Mutating a nanobody against Erysipelothrix CCA tRNA nucleotidyltransferase

The target was the CCA tRNA nucleotidyltransferase of Erysipelothrix sp.: MSLLLSYLTSIEEETYLVGGAVRNYLLGLEYQDIDIVTKMKPQQVIDSFKDLEIDTKGVTFGNVKIYFDERWISITTFRKDFYKHHNRYPYKVEFVDTLEEDLMRRDFRVNTICYHQNRGIVDLLDGQKDLDCMLLTTVQDSVQSVQEDPLRMFRALRFCCQYNFDLSHELLVAIRNHHKLIQTISLNLTNEEKRLMKQGKYFSEKRKQYPNLFKIIYI

Starting nanobody, numbered sequentially rather than by an antibody scheme: QVQLQESGGGLVAAGGSLRLSCAASGNKFNRYMFGWYRQAPGKERELVASIPLFDSTNYADSVKGRFTISRDNAKNTVYLAMASLKPEDTAVYYCAAADVYDVGSSSYSEEEYDYWGQGTQVTVSS

Predicted complex (target, then binder):
């Protein structure tokens, strides 16, 4: 991992480890998925790894996956997403120049804490504060966030069940008031989130803490 | 804020082994980078080993291949396994910690460590 991040950073300084790996590391938990975000454009990423197996299926969304050290590693170009009609998939992405712009598209502030090979922890959106309080807060306004991707309502409860987060008041209210948007999500996606919730260490506790939300979301 | 307490030092014959432990008390153990330093009589304190973010270990040249630093997040403990000990390893060994949010780099110098243990004596007889 450090060799890969060092290599990419030597090509493009604006390259960061992001998401669940950083969050879980700071929580003292195991992590499996490696997500790198970079200013490099997708073709530059592809050109940097011509001797490796590369998956370009997500290239139109800025994503390139490489097979390195016996795993697939996701490398995503800084981007901004545009949504229509509560569709969880953006109809358009634009590549952007700064990490902060890329972080604004993400779900929860605790998932925006980054690691840089030379700068250490980079926490532009103050996800540290939320992590210290075990609080789950959306990056954008919570109503906007769940309208952009209604699966985030399930993900919020899943994170509570897996990691013992509490929902911010704003997020709790947004889920309560907009729960009918779950009807726009495929059963495959919602069933997977429910499966992960039930496997969570804190499932029984969180079901008691948020009985009305589980009644309308989990069923 | 973290408090550090070393243990496991003592007298050992040359070629022997010791394992030092550094118990950390306080909140948020996972947010600290840790290192082991040592100070021999009449010498300046020097880095022995460090374990920064994401478990990238770093060692002084004089101990590479003989010493291993590790951490156990479940026990809030940092270890220094020392093998093939030499008389020149005789020193007081200190555990040190730095909050990852208080340092501006992924590598760290002695000045960035704000928290130190009392030290434990290791003496290697010839």
């Amino acid at each position: 991992m450090s060799l890969l991040l060092s290599y990419l950073t030597s090509i493009e300084e604006e390259t960061y480890l992001v998401g669940g790996a950083v969050r879980n590391y700071l929580l003292g938990l195991e992590y499996q998925d490696i997500d790198i975000v970079t200013k490099m454009k997708p073709q530059q990423v592809i050109d940097s790894f011509k001797d490796l197996e590369i998956d370009t299926k997500g290239v139109t969304f800025g994503n390139v996956k490489i097979y390195f050290d016996e795993r697939w590693i996701s490398i995503t170009t800084f981007r901004k997403d545009f949504y229509k009609h509560h569709n969880r998939y953006p109809y358009k992405v634009e590549f952007v120049d700064t990490l902060e712009e890329d972080l604004m598209r993400r779900d929860f502030r605790v998932n925006t804490i980054c690691y840089h090979q030379n700068r250490g922890i980079v926490d532009l959106l103050d996800g540290q504060k939320d992590l210290d309080c075990m609080l789950l807060t959306t990056v954008q306004d919570s109503v906007q966030s769940v309208q952009e991707d209604p699966l985030r309502m399930f993900r919020a409860l899943r994170f509570c069940c897996q990691y013992n987060f509490d929902l911010s008041h704003e997020l709790l209210v947004a889920i309560r008031n907009h729960h009918k948007l779950i009807q726009t999500i495929s059963l495959n996606l919602t069933n997977e989130e429910k499966r992960l919730m039930k496997q969570g260490k804190y499932f029984s506790e969180k079901r008691k803490q948020y009985p009305n939300l589980f009644k309308i979301i989990y069923i | 804020q973290v408090q550090l307490q070393e243990s496991g030092g003592g007298l050992v014959a040359a070629g022997g082994s010791l394992r030092l432990s550094c118990a950390a008390s306080g909140n948020k153990f996972n947010r600290y980078m840790f290192g082991w330093y040592r100070q021999a009589p009449g010498k300046e304190r020097e880095l022995v080993a460090s374990i920064p973010l994401f478990d990238s270990t770093n060692y002084a040249d004089s101990v590479k291949g003989r010493f291993t630093i590790s951490r156990d997040n479940a026990k809030n403990t940092v270890y220094l396994a020392m093998a093939s000990l030499k008389p020149e390893d005789t020193a007081v060994y200190y555990c040190a910690a730095a909050d990852v949010y208080d340092v501006g780099s992924s590598s760290y110098s002695e000045e960035e460590y704000d928290y130190w243990g009392q030290g434990t004596q290791v003496t290697v007889s010839s």

All structures and binding outcomes here are predictions, with no experimental measurements behind them.

1. The first step combined K28R and P52Q. Lys28 in the binder's CDR1 formed a salt bridge with target Asp132, while Pro52 in CDR2 only grazed target Tyr25. Our model suggested that the pair enhanced recognition of the target, and both were kept. Arg28 retained the salt bridge and hydrogen-bonded to the backbone of target Leu131 and Asp132, while Gln52 remained peripheral. Binder Ser105 also gained a backbone hydrogen bond with target Arg119. Neither mutation could be credited alone.

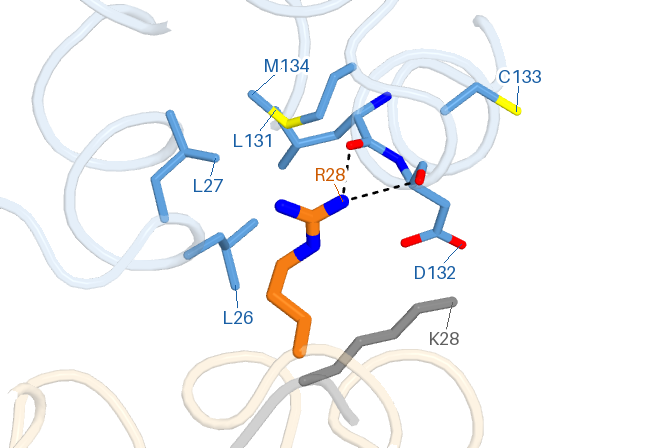
K28R near target Leu131 and Asp132, with the old side chain gray, the new one orange and target residues blue. The close-ups each come from a single predicted structure, whose polar contacts are dashed; only those that persist from model to model count as bonds in the text.

2. S105G changed the CDR3 serine whose backbone bonded to target Arg119. The mutation was predicted to weaken binding and was dropped. Gly105 bonded to target Asn118 instead, binder Ser106 lost its bond to target Gln117, and binder Leu53 left target Ile121. In this background, glycine's flexibility may have let the loop settle less favorably.

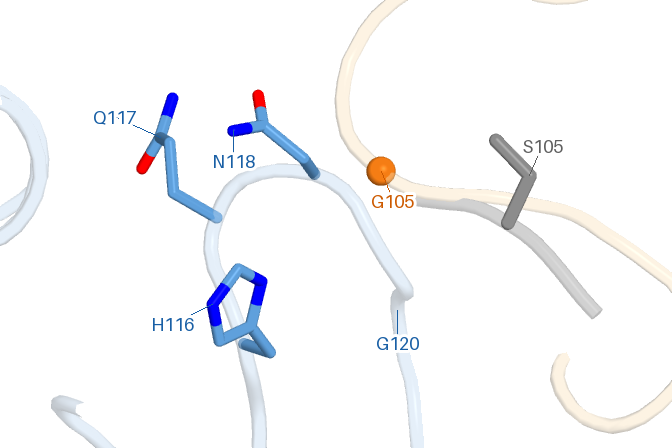
S105G near target Gln117 and Asn118, with the old binder laid onto the new pose.

3. N30Y replaced a CDR1 asparagine lying against target Leu26, Leu27 and Gly28. All told, the variant was predicted to bind more weakly than the best design so far, so Asn30 stayed. Tyrosine touched the same three residues, but binder Arg28 and Ser105 each lost a hydrogen bond to the target backbone. The larger ring perhaps nudged the binder's loops without finding new partners of its own.

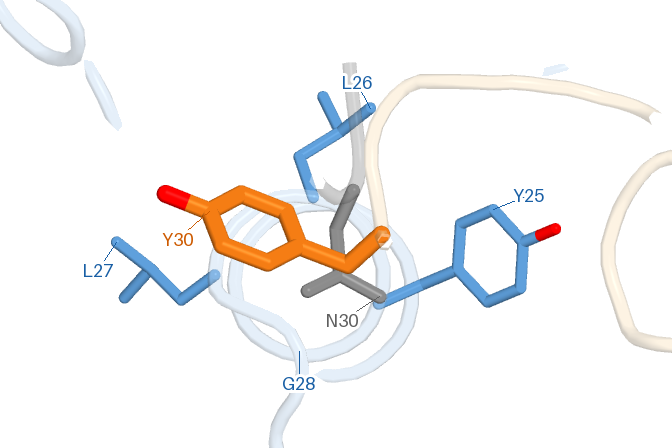
N30Y beside target Leu26, Leu27 and Gly28.

4. Y101F and S106R came together in CDR3, where Tyr101 touched target Ile121 and Gln128, and Ser106 bonded to the backbone of target Gln117. This variant was a stronger predicted binder than the best design so far and replaced it. Phe101 added contacts with target Leu26, Ile113 and Asp123. Arg106 kept the Gln117 bond, lay along target Gln117 and Asn118, and paired its backbone with that of Asn118. Losing the hydroxyl plausibly let the ring settle into a largely hydrophobic pocket, though either mutation could have driven the gain.

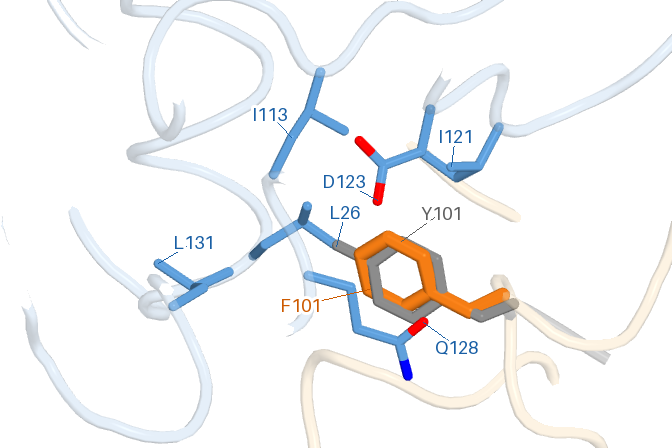
Y101F among target Leu26, Ile113, Ile121 and Gln128.

5. R31Q, V100M and F101Q altered binder Arg31, salt-bridged to target Asp132, along with Val100, resting on target Ile121, and Phe101 in its pocket. With all three in place, the binder was predicted to hold the target far more loosely, and they were discarded. No reliable bound structure emerged. Losing a charge pair and putting a polar amide among hydrophobic side chains were both plausible causes.

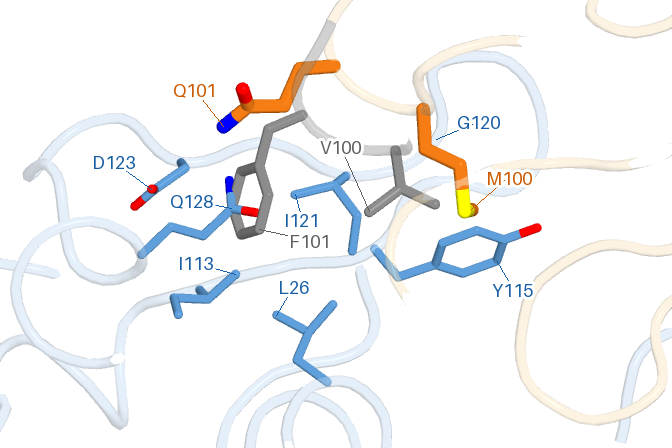
F101Q and V100M near target Leu26, Ile113 and Ile121.

6. Consider R28T, R31Y and L53D. Both binder arginines had engaged target Asp132, and Leu53 in CDR2 had nestled against target Tyr25, Tyr115 and Ile121. Predicted binding worsened greatly, and the set was dropped. The variant could not be placed on the target with confidence. It probably suffered from losing two positive charges near Asp132, from bringing a carboxylate to a hydrophobic surface, or both.

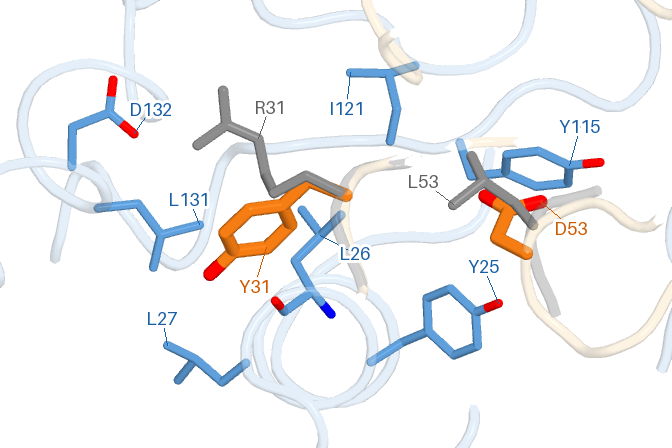
R31Y and L53D laid onto the earlier pose, near target Tyr25, Tyr115 and Asp132.

7. L53K and D55G changed that same leucine and binder Asp55, which hydrogen-bonded to target Tyr25. Our model suggested that the pair severely hindered recognition, so neither was kept. The binding geometry was too uncertain to interpret. Burying lysine's charge may have been costly, while glycine removed a polar side chain and could have loosened CDR2.

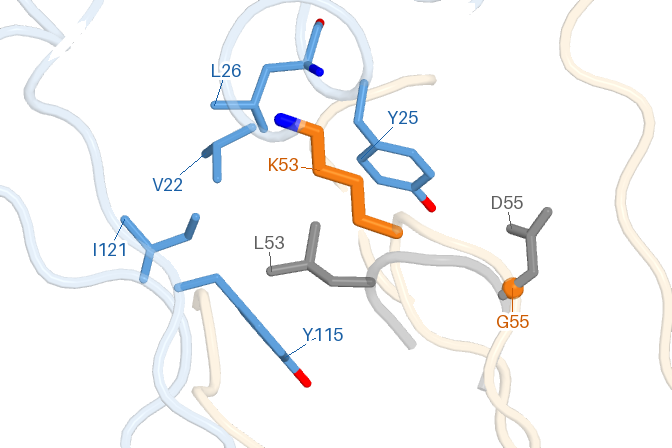
L53K and D55G laid onto the earlier pose, near target Tyr25, Tyr115 and Ile121.

8. F101L changed only the binder ring that contacted target Leu26, Ile113, Ile121, Asp123 and Gln128. The mutation was predicted to weaken binding sharply, and Phe101 stayed. There was no dependable complex to inspect. Since leucine is also hydrophobic, the pocket seemed to need the size and flat shape of an aromatic ring as well.

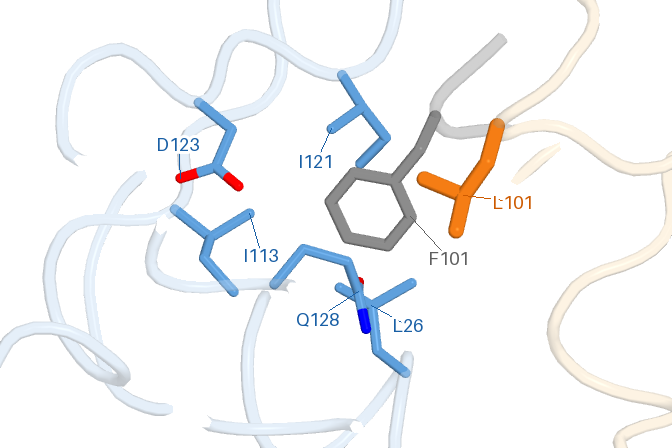
F101L among target Leu26, Ile113, Ile121, Asp123 and Gln128.

9. S56N lengthened a CDR2 serine that had no consistent contact with the target. All told, the variant was predicted to bind more strongly, and it became the best design so far. Asn56 hydrogen-bonded to target Tyr115 and to both the side chain and backbone of target Gln117. The amide apparently reached partners that serine could not. Elsewhere, binder Asn30 gained contact with target Tyr25, while binder Arg28 and Arg106 lost some packing.

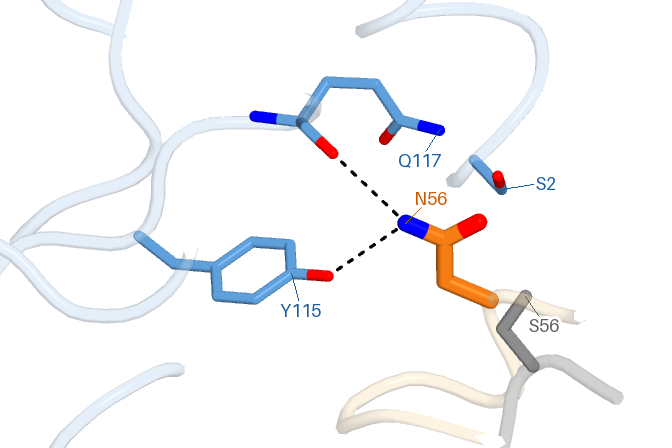
S56N beside target Ser2, Tyr115 and Gln117.

10. F54V and F101E replaced two binder rings: Phe54 in CDR2, surrounded by target Met1, Leu17, Val22, Tyr25, Tyr31 and Tyr115, and Phe101 in its pocket. The variant was computed to be a far weaker binder than the best design so far and was set aside. No convincing bound arrangement was found. Valine probably underfilled one pocket, and glutamate would have put a negative charge into the other, near target Asp123.

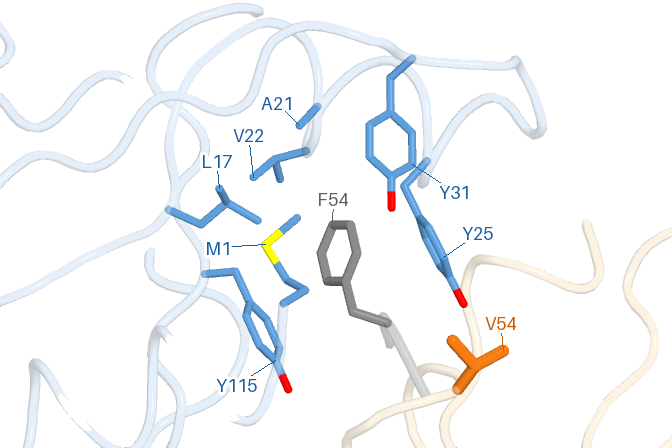
F54V laid onto the earlier pose, among target Leu17, Val22, Tyr25, Tyr31 and Tyr115.

11. N30F revisited binder Asn30, which now bonded to the backbone of target Tyr25 and touched target Leu26 and Gly28. Once the mutation was made, the binder was expected to bind more loosely, so it was not kept. Phe30 touched only target Leu27 and Gly28, and binder Asn56 lost its bonds to target Gln117. As with tyrosine, a bulky ring seemed to suit this spot less well than a small amide.

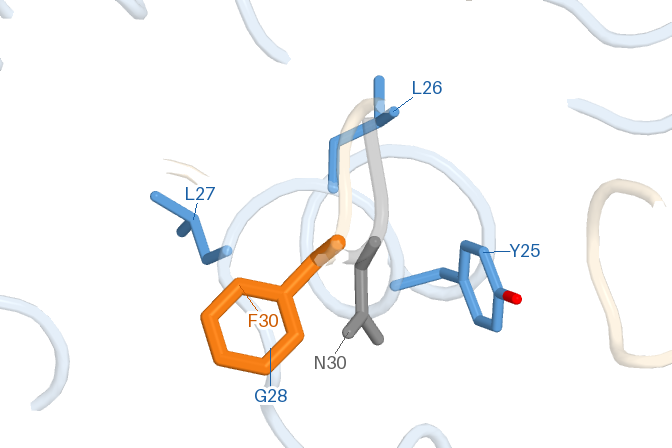
N30F beside target Tyr25, Leu26, Leu27 and Gly28.

12. Consider L53P, D99N and S105G. Binder Leu53 lay against target Tyr25, Tyr115 and Ile121, while in CDR3 Asp99 had no lasting contact and Ser105 now only brushed target Arg119. Predicted binding improved, and all three were carried forward. Pro53 stayed against both tyrosines and bonded to target Tyr115 through its backbone, Gly105 paired with the backbone of target Arg119, and Asn99 grazed target Gln128. Binder Phe54 lost its bond to target Tyr25. Because S105G alone had fared worse in step 2, either its effect depended on the background or its companions outweighed it.

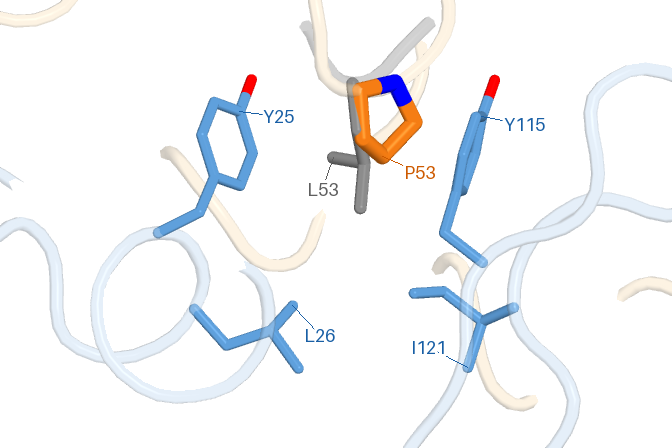
L53P near target Tyr25, Tyr115 and Ile121.

13. R28G removed a CDR1 side chain that was salt-bridged to target Asp132. Our model suggested that recognition was essentially unaffected, and Arg28 was retained. Gly28 made no persistent contact. The bridge seemed dispensable by this stage, perhaps because binder Arg31 also paired with Asp132.

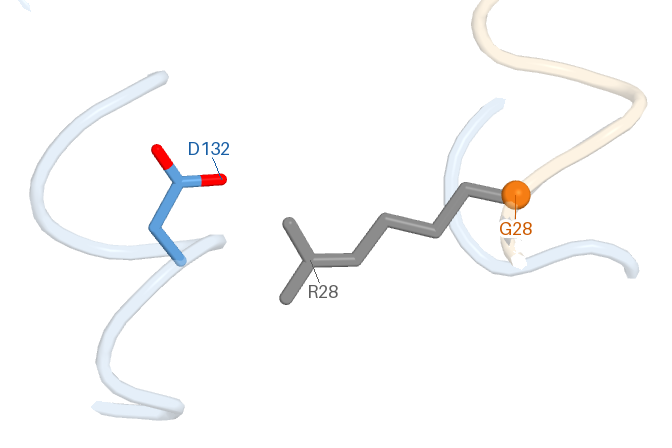
R28G near target Asp132.

14. R31Y, P53W and F54Q came next. Binder Arg31 bridged to target Asp132 and touched target Leu26 and Leu131, binder Pro53 rested on target Tyr25 and Tyr115, and binder Phe54 filled its pocket. The mutations were predicted to weaken binding greatly and were rejected. The binder shifted, with Tyr31 making a hydrogen bond in place of the salt bridge and Gln54 disengaged. Trp53 reached target Leu17 and Val22, but apparently could not make up for the combined losses.

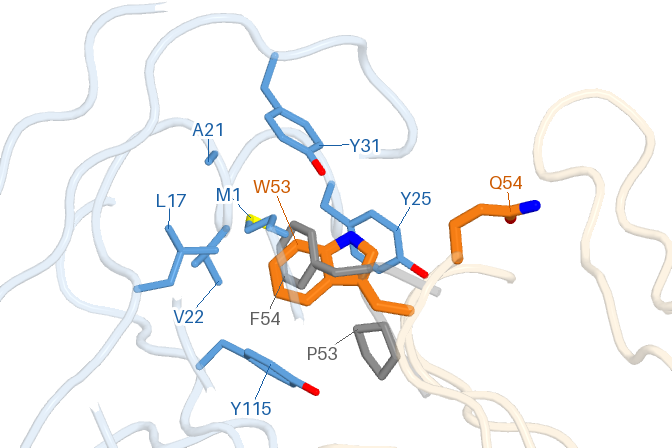
F54Q and P53W near target Leu17, Val22, Tyr25 and Tyr115, with the old binder laid onto the new pose.

15. N56Y and G104D changed binder Asn56, hydrogen-bonded to target Tyr115 and Gln117, and Gly104 in CDR3, which skimmed target Arg119. All told, the variant was predicted to bind far more weakly and was dropped. Tyr56 leaned on target Ser2, Tyr115 and Gln117 without those bonds, and Asp104 found no steady partner. The lost hydrogen bonds or a less flexible CDR3 could have been responsible.

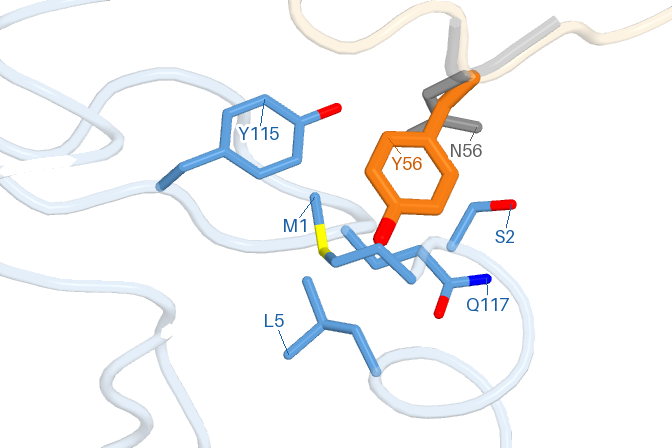
N56Y beside target Ser2, Tyr115 and Gln117.

16. E112D shortened a CDR3 glutamate that had no regular contact with the target. In predicted binding, the variant was about the same as the best design so far, so Glu112 stayed. Asp112 kept the charge and likewise stayed clear of the target, which probably explained the result.

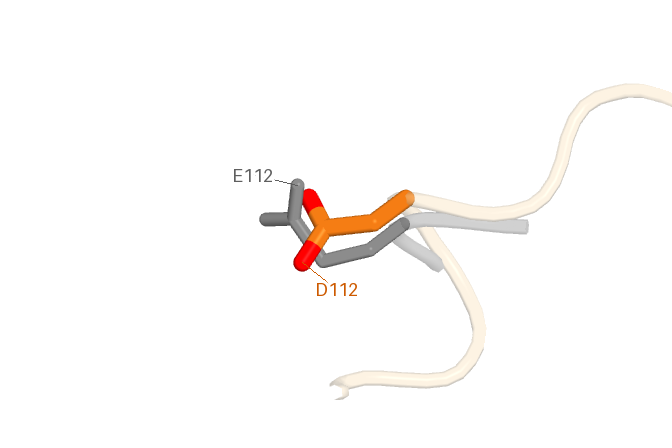
E112D, with no target residue close enough to be drawn.

The overall best design came from step 12 and was predicted to bind far better than the start. It carried K28R, P52Q, L53P, S56N, D99N, Y101F, S105G and S106R: QVQLQESGGGLVAAGGSLRLSCAASGNRFNRYMFGWYRQAPGKERELVASIQPFDNTNYADSVKGRFTISRDNAKNTVYLAMASLKPEDTAVYYCAAANVFDVGGRSYSEEEYDYWGQGTQVTVSS

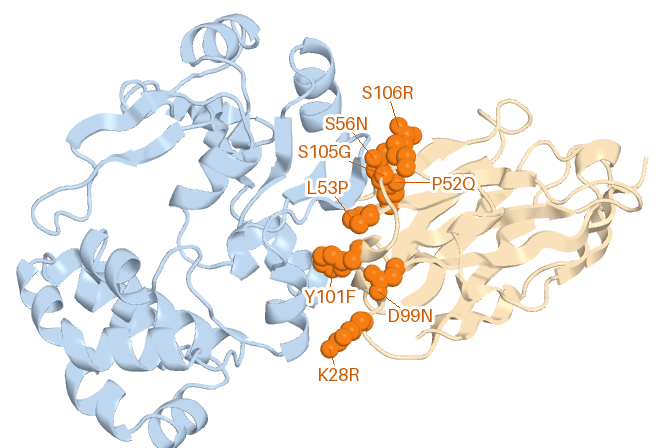
The whole final complex, with the target pale blue, the binder pale orange and side chains that differ from the start as orange spheres.

For this target, the predictions favored two phenylalanine anchors. Binder Phe101 sat among target Leu26, Ile113 and Ile121, where even leucine was a poor substitute. Binder Phe54 sat among target Leu17, Ala21, Val22, Tyr25, Tyr31 and Tyr115, although it was never mutated alone. Nonpolar neighbors, Pro53 or Leu53 and Val100, extended the binder's packing.

Around that core, the predictions favored small amides at binder positions 30 and 56 for hydrogen bonding. The best design also paired its Arg31 with target Asp132, and its backbone at 105 and 106 with target Arg119 and Asn118, while its Arg28 mattered little. The predictions argued against aromatic rings at binder position 30 and against losing the ring at 101. Less certainly, since these came in combinations, they disfavored charge at 53, a smaller or polar residue at 54, tyrosine at 56 and the loss of Arg31.